The target is the bacterial nitrogen regulatory protein P-II.

Target sequence: MKLIIFVTEDAHADAGVDALVAAGFRVTRLATTGGFLRRGNTTLLVGVEDNQVDRAHEIIQRAAPGTLAITMDLERYERL

Starting nanobody, numbered sequentially along its chain: QVQLVESGGALVQPGGSLRLSCAASGFTYRRYYARWYRQAPGKEREWVAGISSSGRVIKYEDSVKGRFTISRDDARNTVYLQMNSLKPEDTAVYYCAKIVIDSWGDTYDYWGQGTQVTVSS

Predicted complex (target, then binder):
């Protein structure tokens, strides 16, 4: 299982969320982070099965072009 | 209490059509995404179709594209799945889900109990 972190411009965030959620992905939308260097971005967290990583990337590439994507392995994913 | 109830599942012959409905009670959110899932015997539940809150973004799993149509009627608080050209491999329990993302970014999923669709000669 993978965690994808998408960092998208605020103007594209709604389109990105709409496309991912309609396509069956669970999306957590974080509040816009404001640093002195990076304003106006929205961060999306998407937990995906390994075989769905490329599908999620393709959806975001179309819906929110220019989005940064960071993909990480999930060692553990548990409800406590 | 929120309850989603699917209806319209039936036994049909190959090539037939069905329309599934997902009605909600106690569900007062105006902004929500809707999805259909299905689970065949001995298989994991799979996503079939989804529609955004505005209705403008619609997605389908590859095997149902061109045969299935998801739609929503917000005045009736109901989501539909029109299934045409049904095949035996479409045999499954079909589940409706409604997804709300709140102002904090948290996701809430509401599920129905399912309706049985059987496609056989």
């Amino acid at each position: 299982m993978k965690l994808i972190i998408f960092v998208t411009e605020d103007a594209h965030a709604d389109a990105g969320v709409d496309a991912l959620v309609a396509a069956g992905f669970r999306v957590t939308r974080l509040a816009t982070t404001g640093g002195f260097l990076r304003r106006g971005n929205t961060t999306l967290l998407v937990g995906v099965e390994d075989n769905q990583v490329d599908r999620a990337h393709e959806i975001i590439q179309r819906a929110a072009p220019g989005t940064l994507a960071i993909t990480m392995d999930l060692e553990r994913y548990e409800r406590l | 209490q929120v309850q989603l109830v699917e209806s319209g599942g039936a036994l049909v012959q190959p090539g037939g059509s069905l329309r599934l409905s997902c009605a909600a009670s106690g569900f007062t959110y105006r902004r929500y995404y809707a999805r259909w899932y299905r689970q065949a015997p001995g298989k994991e539940r799979e996503w079939v179709a989804g529609i955004s809150s505005s209705g403008r973004v619609i997605k389908y799993e590859d095997s149902v594209k061109g045969r299935f149509t998801i739609s929503r009627d917000d005045a009736r608080n109901t989501v539909y799945l029109q299934m045409n050209s049904l095949k035996p491999e479409d045999t499954a329990v079909y589940y409706c889900a409604k997804i709300v993302i709140d102002s904090w970014g948290d996701t809430y999923d509401y599920w129905g109990q399912g309706t049985q669709v059987t496609v056989s000669s």

All structures and binding outcomes here are computed predictions, and none comes from an experiment.

## Design 1

Would you expect p.Gly105Leu to loosen this binder's hold on the target?

Result: Yes, the predicted hold is far looser. Gly105, in the binder's CDR3 loop, only grazes target Val27, Thr28 and Arg29, and with leucine no reliable binding pose emerges. The loop may need glycine's small size or flexibility to lie beside this strand. The starting nanobody remains the running best.

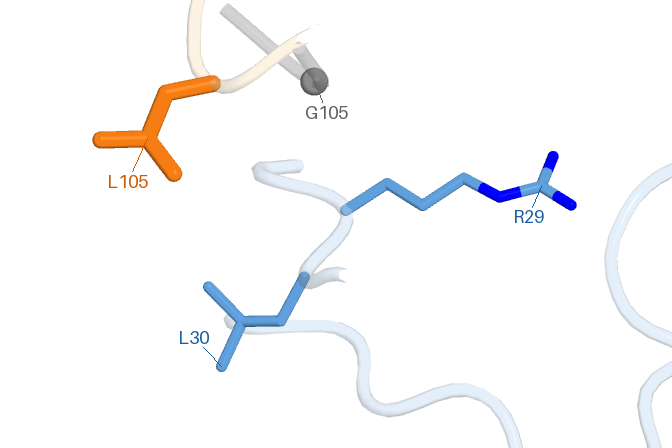
p.Gly105Leu is overlaid on the earlier pose near target Arg29 and Leu30, with the old residue gray, the new one orange and the target's residues blue. In every panel, a dashed line is a polar contact in that particular model; a bond that most other predictions lack is treated as absent in the text.

## Design 2

With p.Lys59His, is binding to the target tightened or loosened?

Result: Greatly loosened, according to the prediction. Lys59 in the binder's CDR2 rests against target Ala22 and Ala23, whereas the histidine variant cannot be placed with confidence. Lysine's flexible hydrocarbon stem probably covers these small helix residues better than a shorter, polar ring.

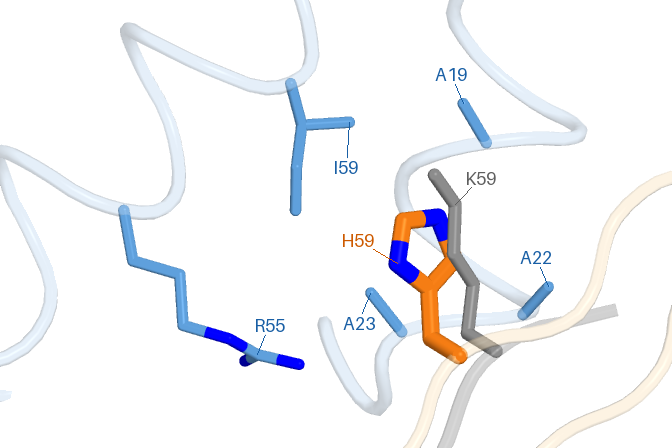
p.Lys59His is shown with target Ala19, Ala22, Ala23, Arg55 and Ile59.

## Design 3

Is p.Tyr33Lys + p.Thr107Ser harmful or helpful?

Result: Very harmful to predicted binding. Tyr33 in the binder's CDR1 hydrogen-bonds to target Asp18 and lies against it and Val21, while binder Thr107 bonds through its backbone to target Arg26. The variant has no dependable pose. Serine could keep a backbone bond, so the lost ring is the likelier cause, but this pair cannot settle that.

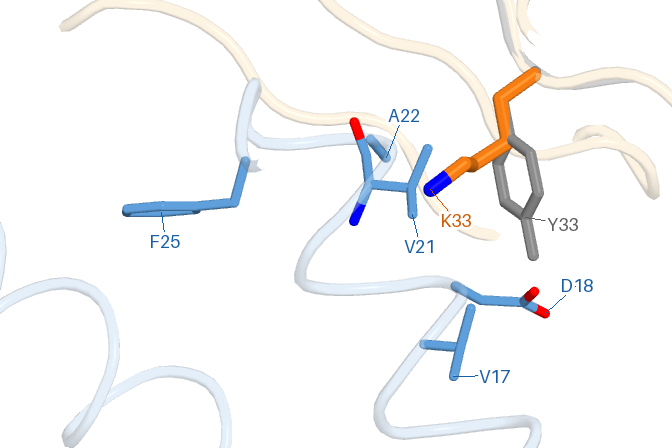
p.Tyr33Lys is overlaid on the earlier pose near target Asp18, Val21 and Ala22.

## Design 4

How does p.Tyr33Arg + p.Gly105Trp stack up against the running best on binding?

Result: Far behind it in the prediction, with no convincing complex. Arginine could in principle pair with target Asp18, but it gives up the aromatic ring against target Val21. Tryptophan adds bulk where leucine has already fared badly. Either mutation might account for the drop.

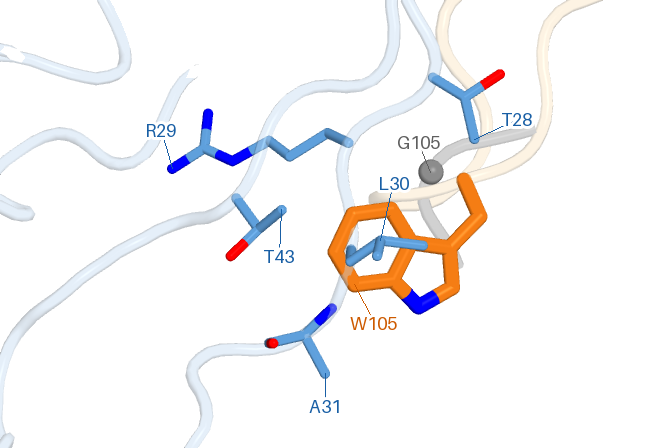
p.Gly105Trp is overlaid on the earlier pose near target Thr28, Arg29, Leu30, Ala31 and Thr43.

## Design 5

Would you expect p.Gly105Tyr to loosen the binder's hold?

Result: Yes, the modelled hold weakens sharply. The glycine version brushes the target strand from Val27 to Arg29, while the tyrosine version finds no clear placement. Aliphatic and aromatic replacements have now each failed alone, which suggests a limit on space or backbone shape.

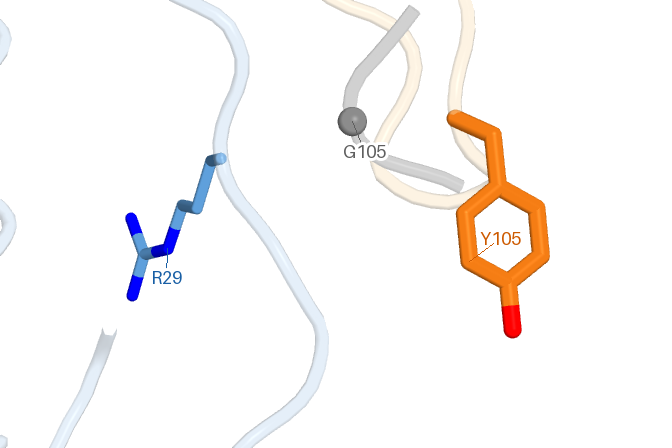
p.Gly105Tyr is overlaid on the earlier pose beside target Arg29.

## Design 6

With p.Gly50Leu + p.Ile101Asn, is binding tightened or loosened?

Result: Much loosened, by the look of the prediction. Binder Gly50 lightly touches target Ala22, and binder Ile101 skims target Val17 and Val21. The variant yields no trustworthy pose. Leucine may crowd the helix, and asparagine puts a polar group beside hydrophobic valines, but their effects cannot be separated.

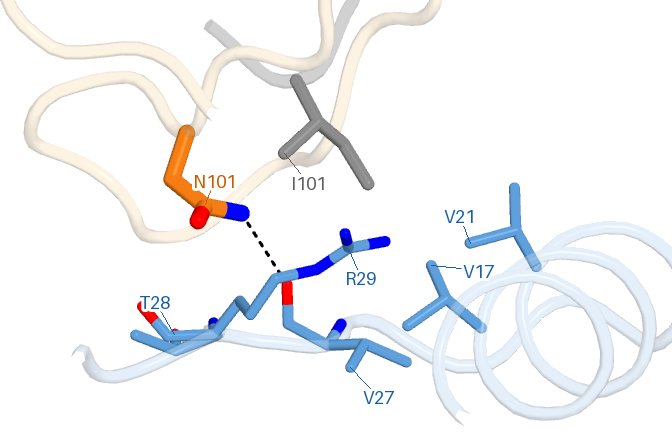
p.Ile101Asn is shown with target Val17, Val21 and Val27 to Arg29.

## Design 7

Is p.Ser52Tyr harmful or helpful?

Result: Strongly harmful, as computed. The binder's small Ser52 sits against target Asp18, and with tyrosine the binding position becomes uncertain. Both side chains carry a hydroxyl, so the likely problem is fitting a large ring where binder Tyr33 and Val57 also meet that aspartate.

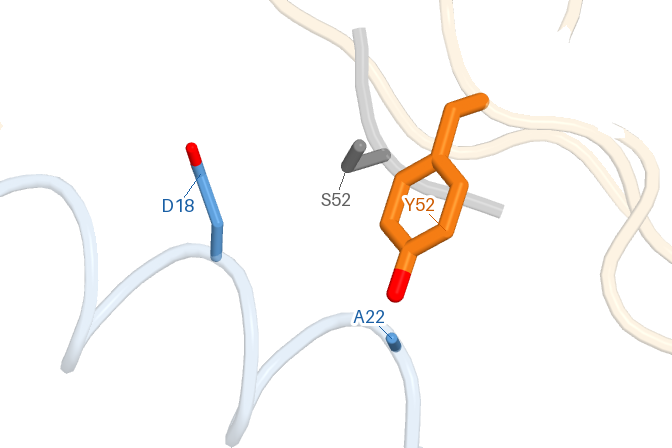
p.Ser52Tyr is shown with target Asp18 and Ala22.

## Design 8

How does p.Thr107Gln stack up against the running best?

Result: Far ahead of it in predicted binding. Binder Gln107 keeps threonine's backbone hydrogen bond to target Arg26, and now also presses against that residue and bonds to the backbone of target Val27. Its longer side chain, tipped with an amide, appears to reach a strand edge that threonine cannot. Elsewhere, binder Lys59 gains contact with target Ala19. This design becomes the running best, and p.Thr107Gln is carried forward.

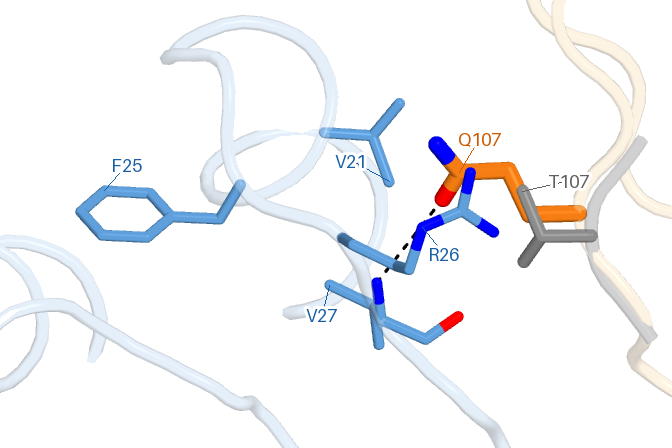
p.Thr107Gln is shown with target Val21, Phe25, Arg26 and Val27.

## Design 9

Would you expect p.Tyr33Lys alone to loosen the hold?

Result: Yes, the computed hold is much weaker. This isolates a mutation from design 3, now with Gln107 in the binder, and again no credible pose appears. A positive charge near target Asp18 seems a poor substitute for tyrosine, which both hydrogen-bonds to that residue and covers target Val21.

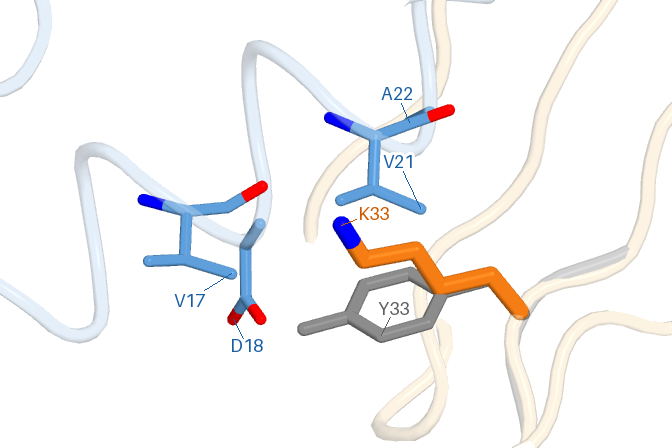
p.Tyr33Lys is overlaid on the earlier pose near target Val17, Asp18, Val21 and Ala22.

## Design 10

With p.Val57Tyr + p.Tyr108Glu, is binding tightened or loosened?

Result: Loosened a great deal in the model. Binder Tyr57 keeps valine's contacts with target Asp18 and Ala19 and adds Ala15 and Ala63. However, binder Trp47 loses its hydrogen bond to the target's Ala22 backbone, and binder Lys59 leaves target Ala19. The larger ring may shift the binder along the helix. Binder position 108 has no lasting target contact before or after, though glutamate there could disturb CDR3 indirectly.

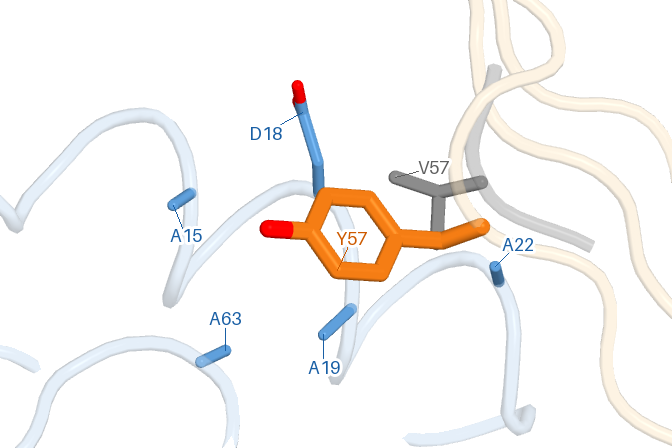
p.Val57Tyr is shown with target Ala15, Asp18, Ala19, Ala22 and Ala63.

## Design 11

Is p.Arg35Trp + p.Gln107Asp harmful or helpful?

Result: Very harmful to expected binding. Binder Arg35 hydrogen-bonds to the target backbone at Val21 and Phe25, and tryptophan keeps only the Val21 bond. Binder Asp107 forms a salt bridge with target Arg26 but gives up glutamine's contacts, including the bond to target Val27. The binder also loses the Trp47 bond to target Ala22 and the Ile99 contact with target Val21. A new charge pair apparently cannot repay these combined losses.

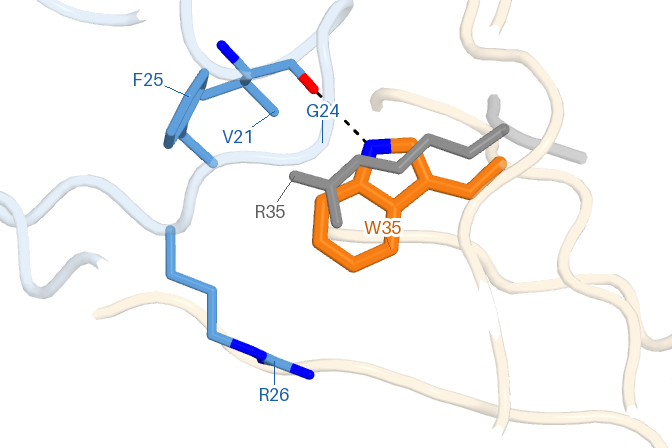
p.Arg35Trp is shown with target Val21, Gly24, Phe25 and Arg26.

## Design 12

How does p.Gly50Tyr compare with the running best?

Result: Far behind it on modelled binding. In the running best, binder Gly50 and target Ala22 share a hydrogen bond between their backbones. Such a close approach probably leaves no room for a ring, and the tyrosine variant has no reliable placement.

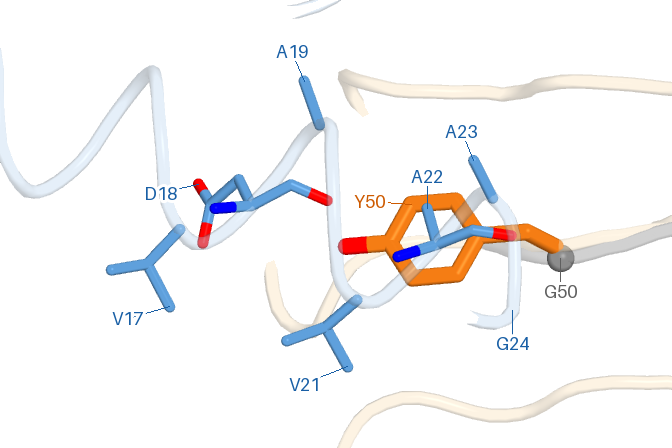
p.Gly50Tyr is overlaid on the earlier pose near target Val21, Ala22, Ala23 and Gly24.

## Design 13

Would you expect p.Gln107Ala to loosen the hold?

Result: Yes, it is predicted to loosen severely, leaving the pose uncertain. Alanine retains the backbone that could bond to target Arg26, but its methyl group presumably cannot replace glutamine's packing there or its hydrogen bond to target Val27.

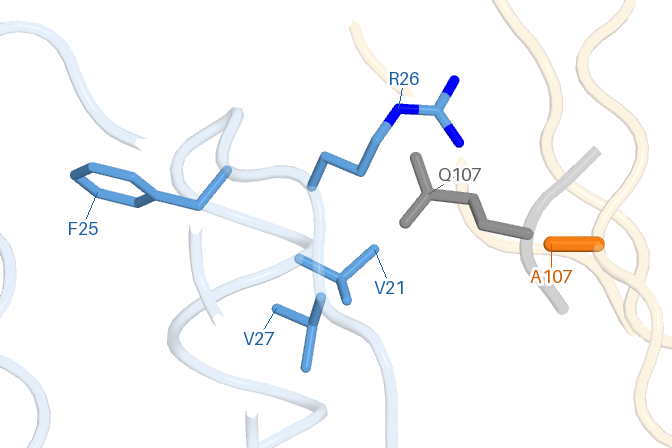
p.Gln107Ala is overlaid on the earlier pose near target Val21, Phe25, Arg26 and Val27.

## Design 14

With p.Trp104Gly + p.Asp106Glu, is binding tightened or loosened?

Result: Tightened, going by the prediction. Binder position 104 only grazes target Arg29, as either tryptophan or glycine. Binder Glu106 just reaches target Thr28, whereas aspartate has no stable contact. These faint contacts do not explain the gain, and neither mutation can be credited alone. Both are carried forward in the new running best.

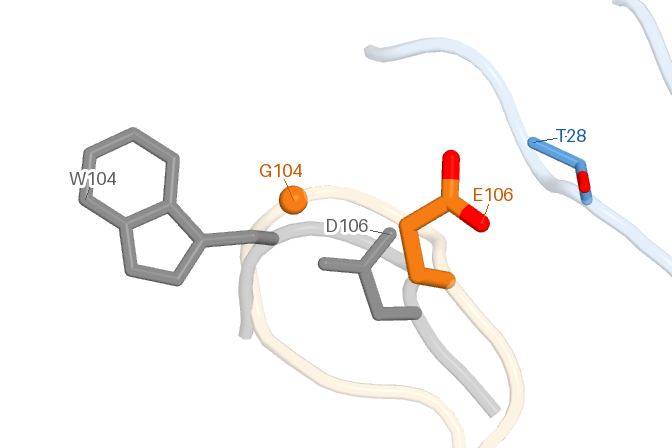
p.Trp104Gly + p.Asp106Glu is shown with target Thr28.

## Design 15

Is p.Gly50Trp + p.Val57Met harmful or helpful?

Result: Highly harmful in the prediction, which offers no well-defined complex. Tryptophan probably blocks the close backbone approach of binder position 50 to target Ala22, in line with design 12. Methionine replaces a valine nestled against target Asp18 and Ala19, and its own effect is unknown.

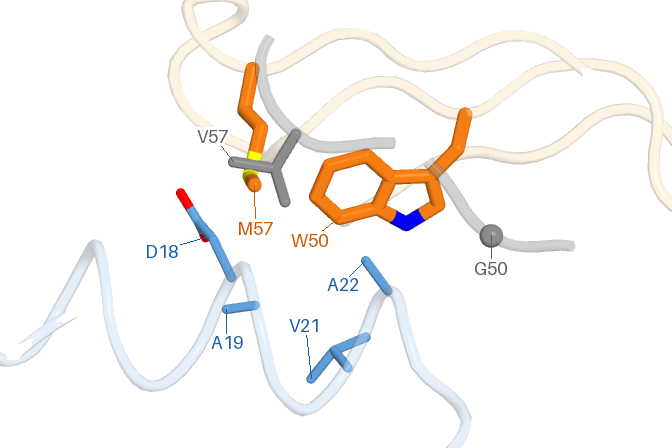
p.Gly50Trp + p.Val57Met is shown with target Asp18, Ala19, Val21 and Ala22.

## Design 16

How does p.Lys59Met + p.Gln107Trp stack up against the running best?

Result: Roughly level in predicted binding. Binder Met59 still covers target Ala22 and Ala23, trading target Ala19 for Ile59. Binder Trp107 lies against target Val21 and Arg26 without glutamine's hydrogen bonds, and binder Trp47 gains contact with target Arg55. The binder loses the Ile99 contact with target Val21, the Gly105 backbone bond to target Arg29 and the Asp109 salt bridge to target Arg26. New packing may offset the lost polar bonds. Neither mutation is kept.

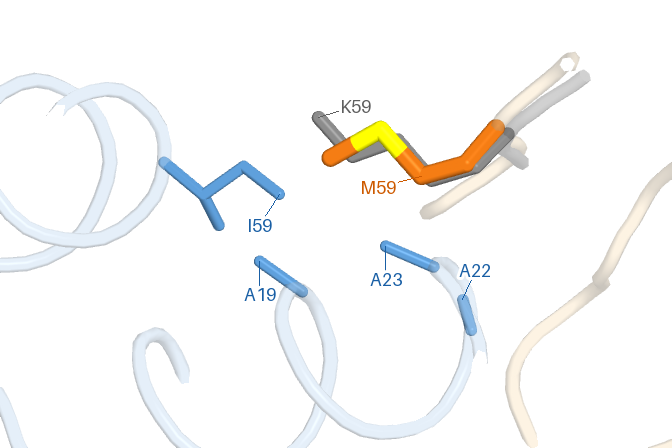
p.Lys59Met is shown with target Ala19, Ala22, Ala23 and Ile59.

## The overall best

Design 14 ranks highest, carrying p.Trp104Gly + p.Asp106Glu + p.Thr107Gln. It is predicted to bind far better than the starting nanobody, with moderate confidence in the modelled interface.

Its sequence: QVQLVESGGALVQPGGSLRLSCAASGFTYRRYYARWYRQAPGKEREWVAGISSSGRVIKYEDSVKGRFTISRDDARNTVYLQMNSLKPEDTAVYYCAKIVIDSGGEQYDYWGQGTQVTVSS

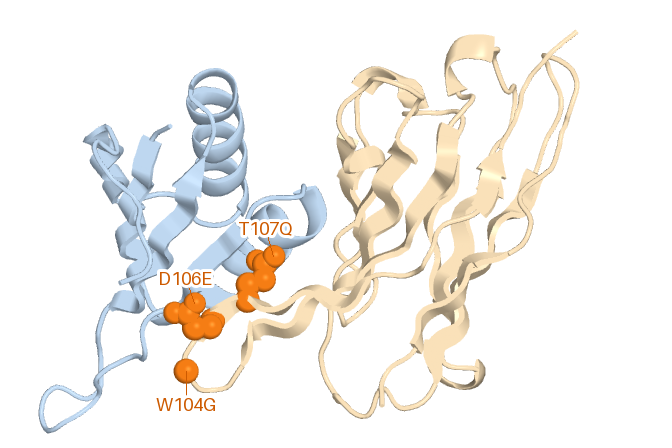
The whole final complex shows the target in pale blue and the binder in pale orange, with side chains that differ from the start as orange spheres.

## What this target wants

The predictions favor a binder that fits closely over the target helix from Asp18 to Ala23 and follows the neighboring strand from Arg26 to Arg29.

At the helix and the loop after it, they favor a hydrogen-bonding aromatic ring at binder position 33, with binder Arg35 and Trp47 bonding to the target backbone and binder Ile99 against target Val21. In CDR2, the preferred residues are glycine at 50, small serine at 52, compact valine at 57 and a long, flexible side chain at 59.

At the strand, they favor glycine at binder position 105 and glutamine at 107, with binder Asp109 paired to target Arg26. Tryptophan at 107 comes out level when accompanied by methionine at 59, and binder Gly104 and Glu106 help as a pair.

The predictions argue against bulk at binder positions 50, 52 and 105, a positive residue in place of Tyr33, histidine at 59 and alanine at 107. Light contact need not mean spare room: the small residues here seem to be what lets the two proteins come close.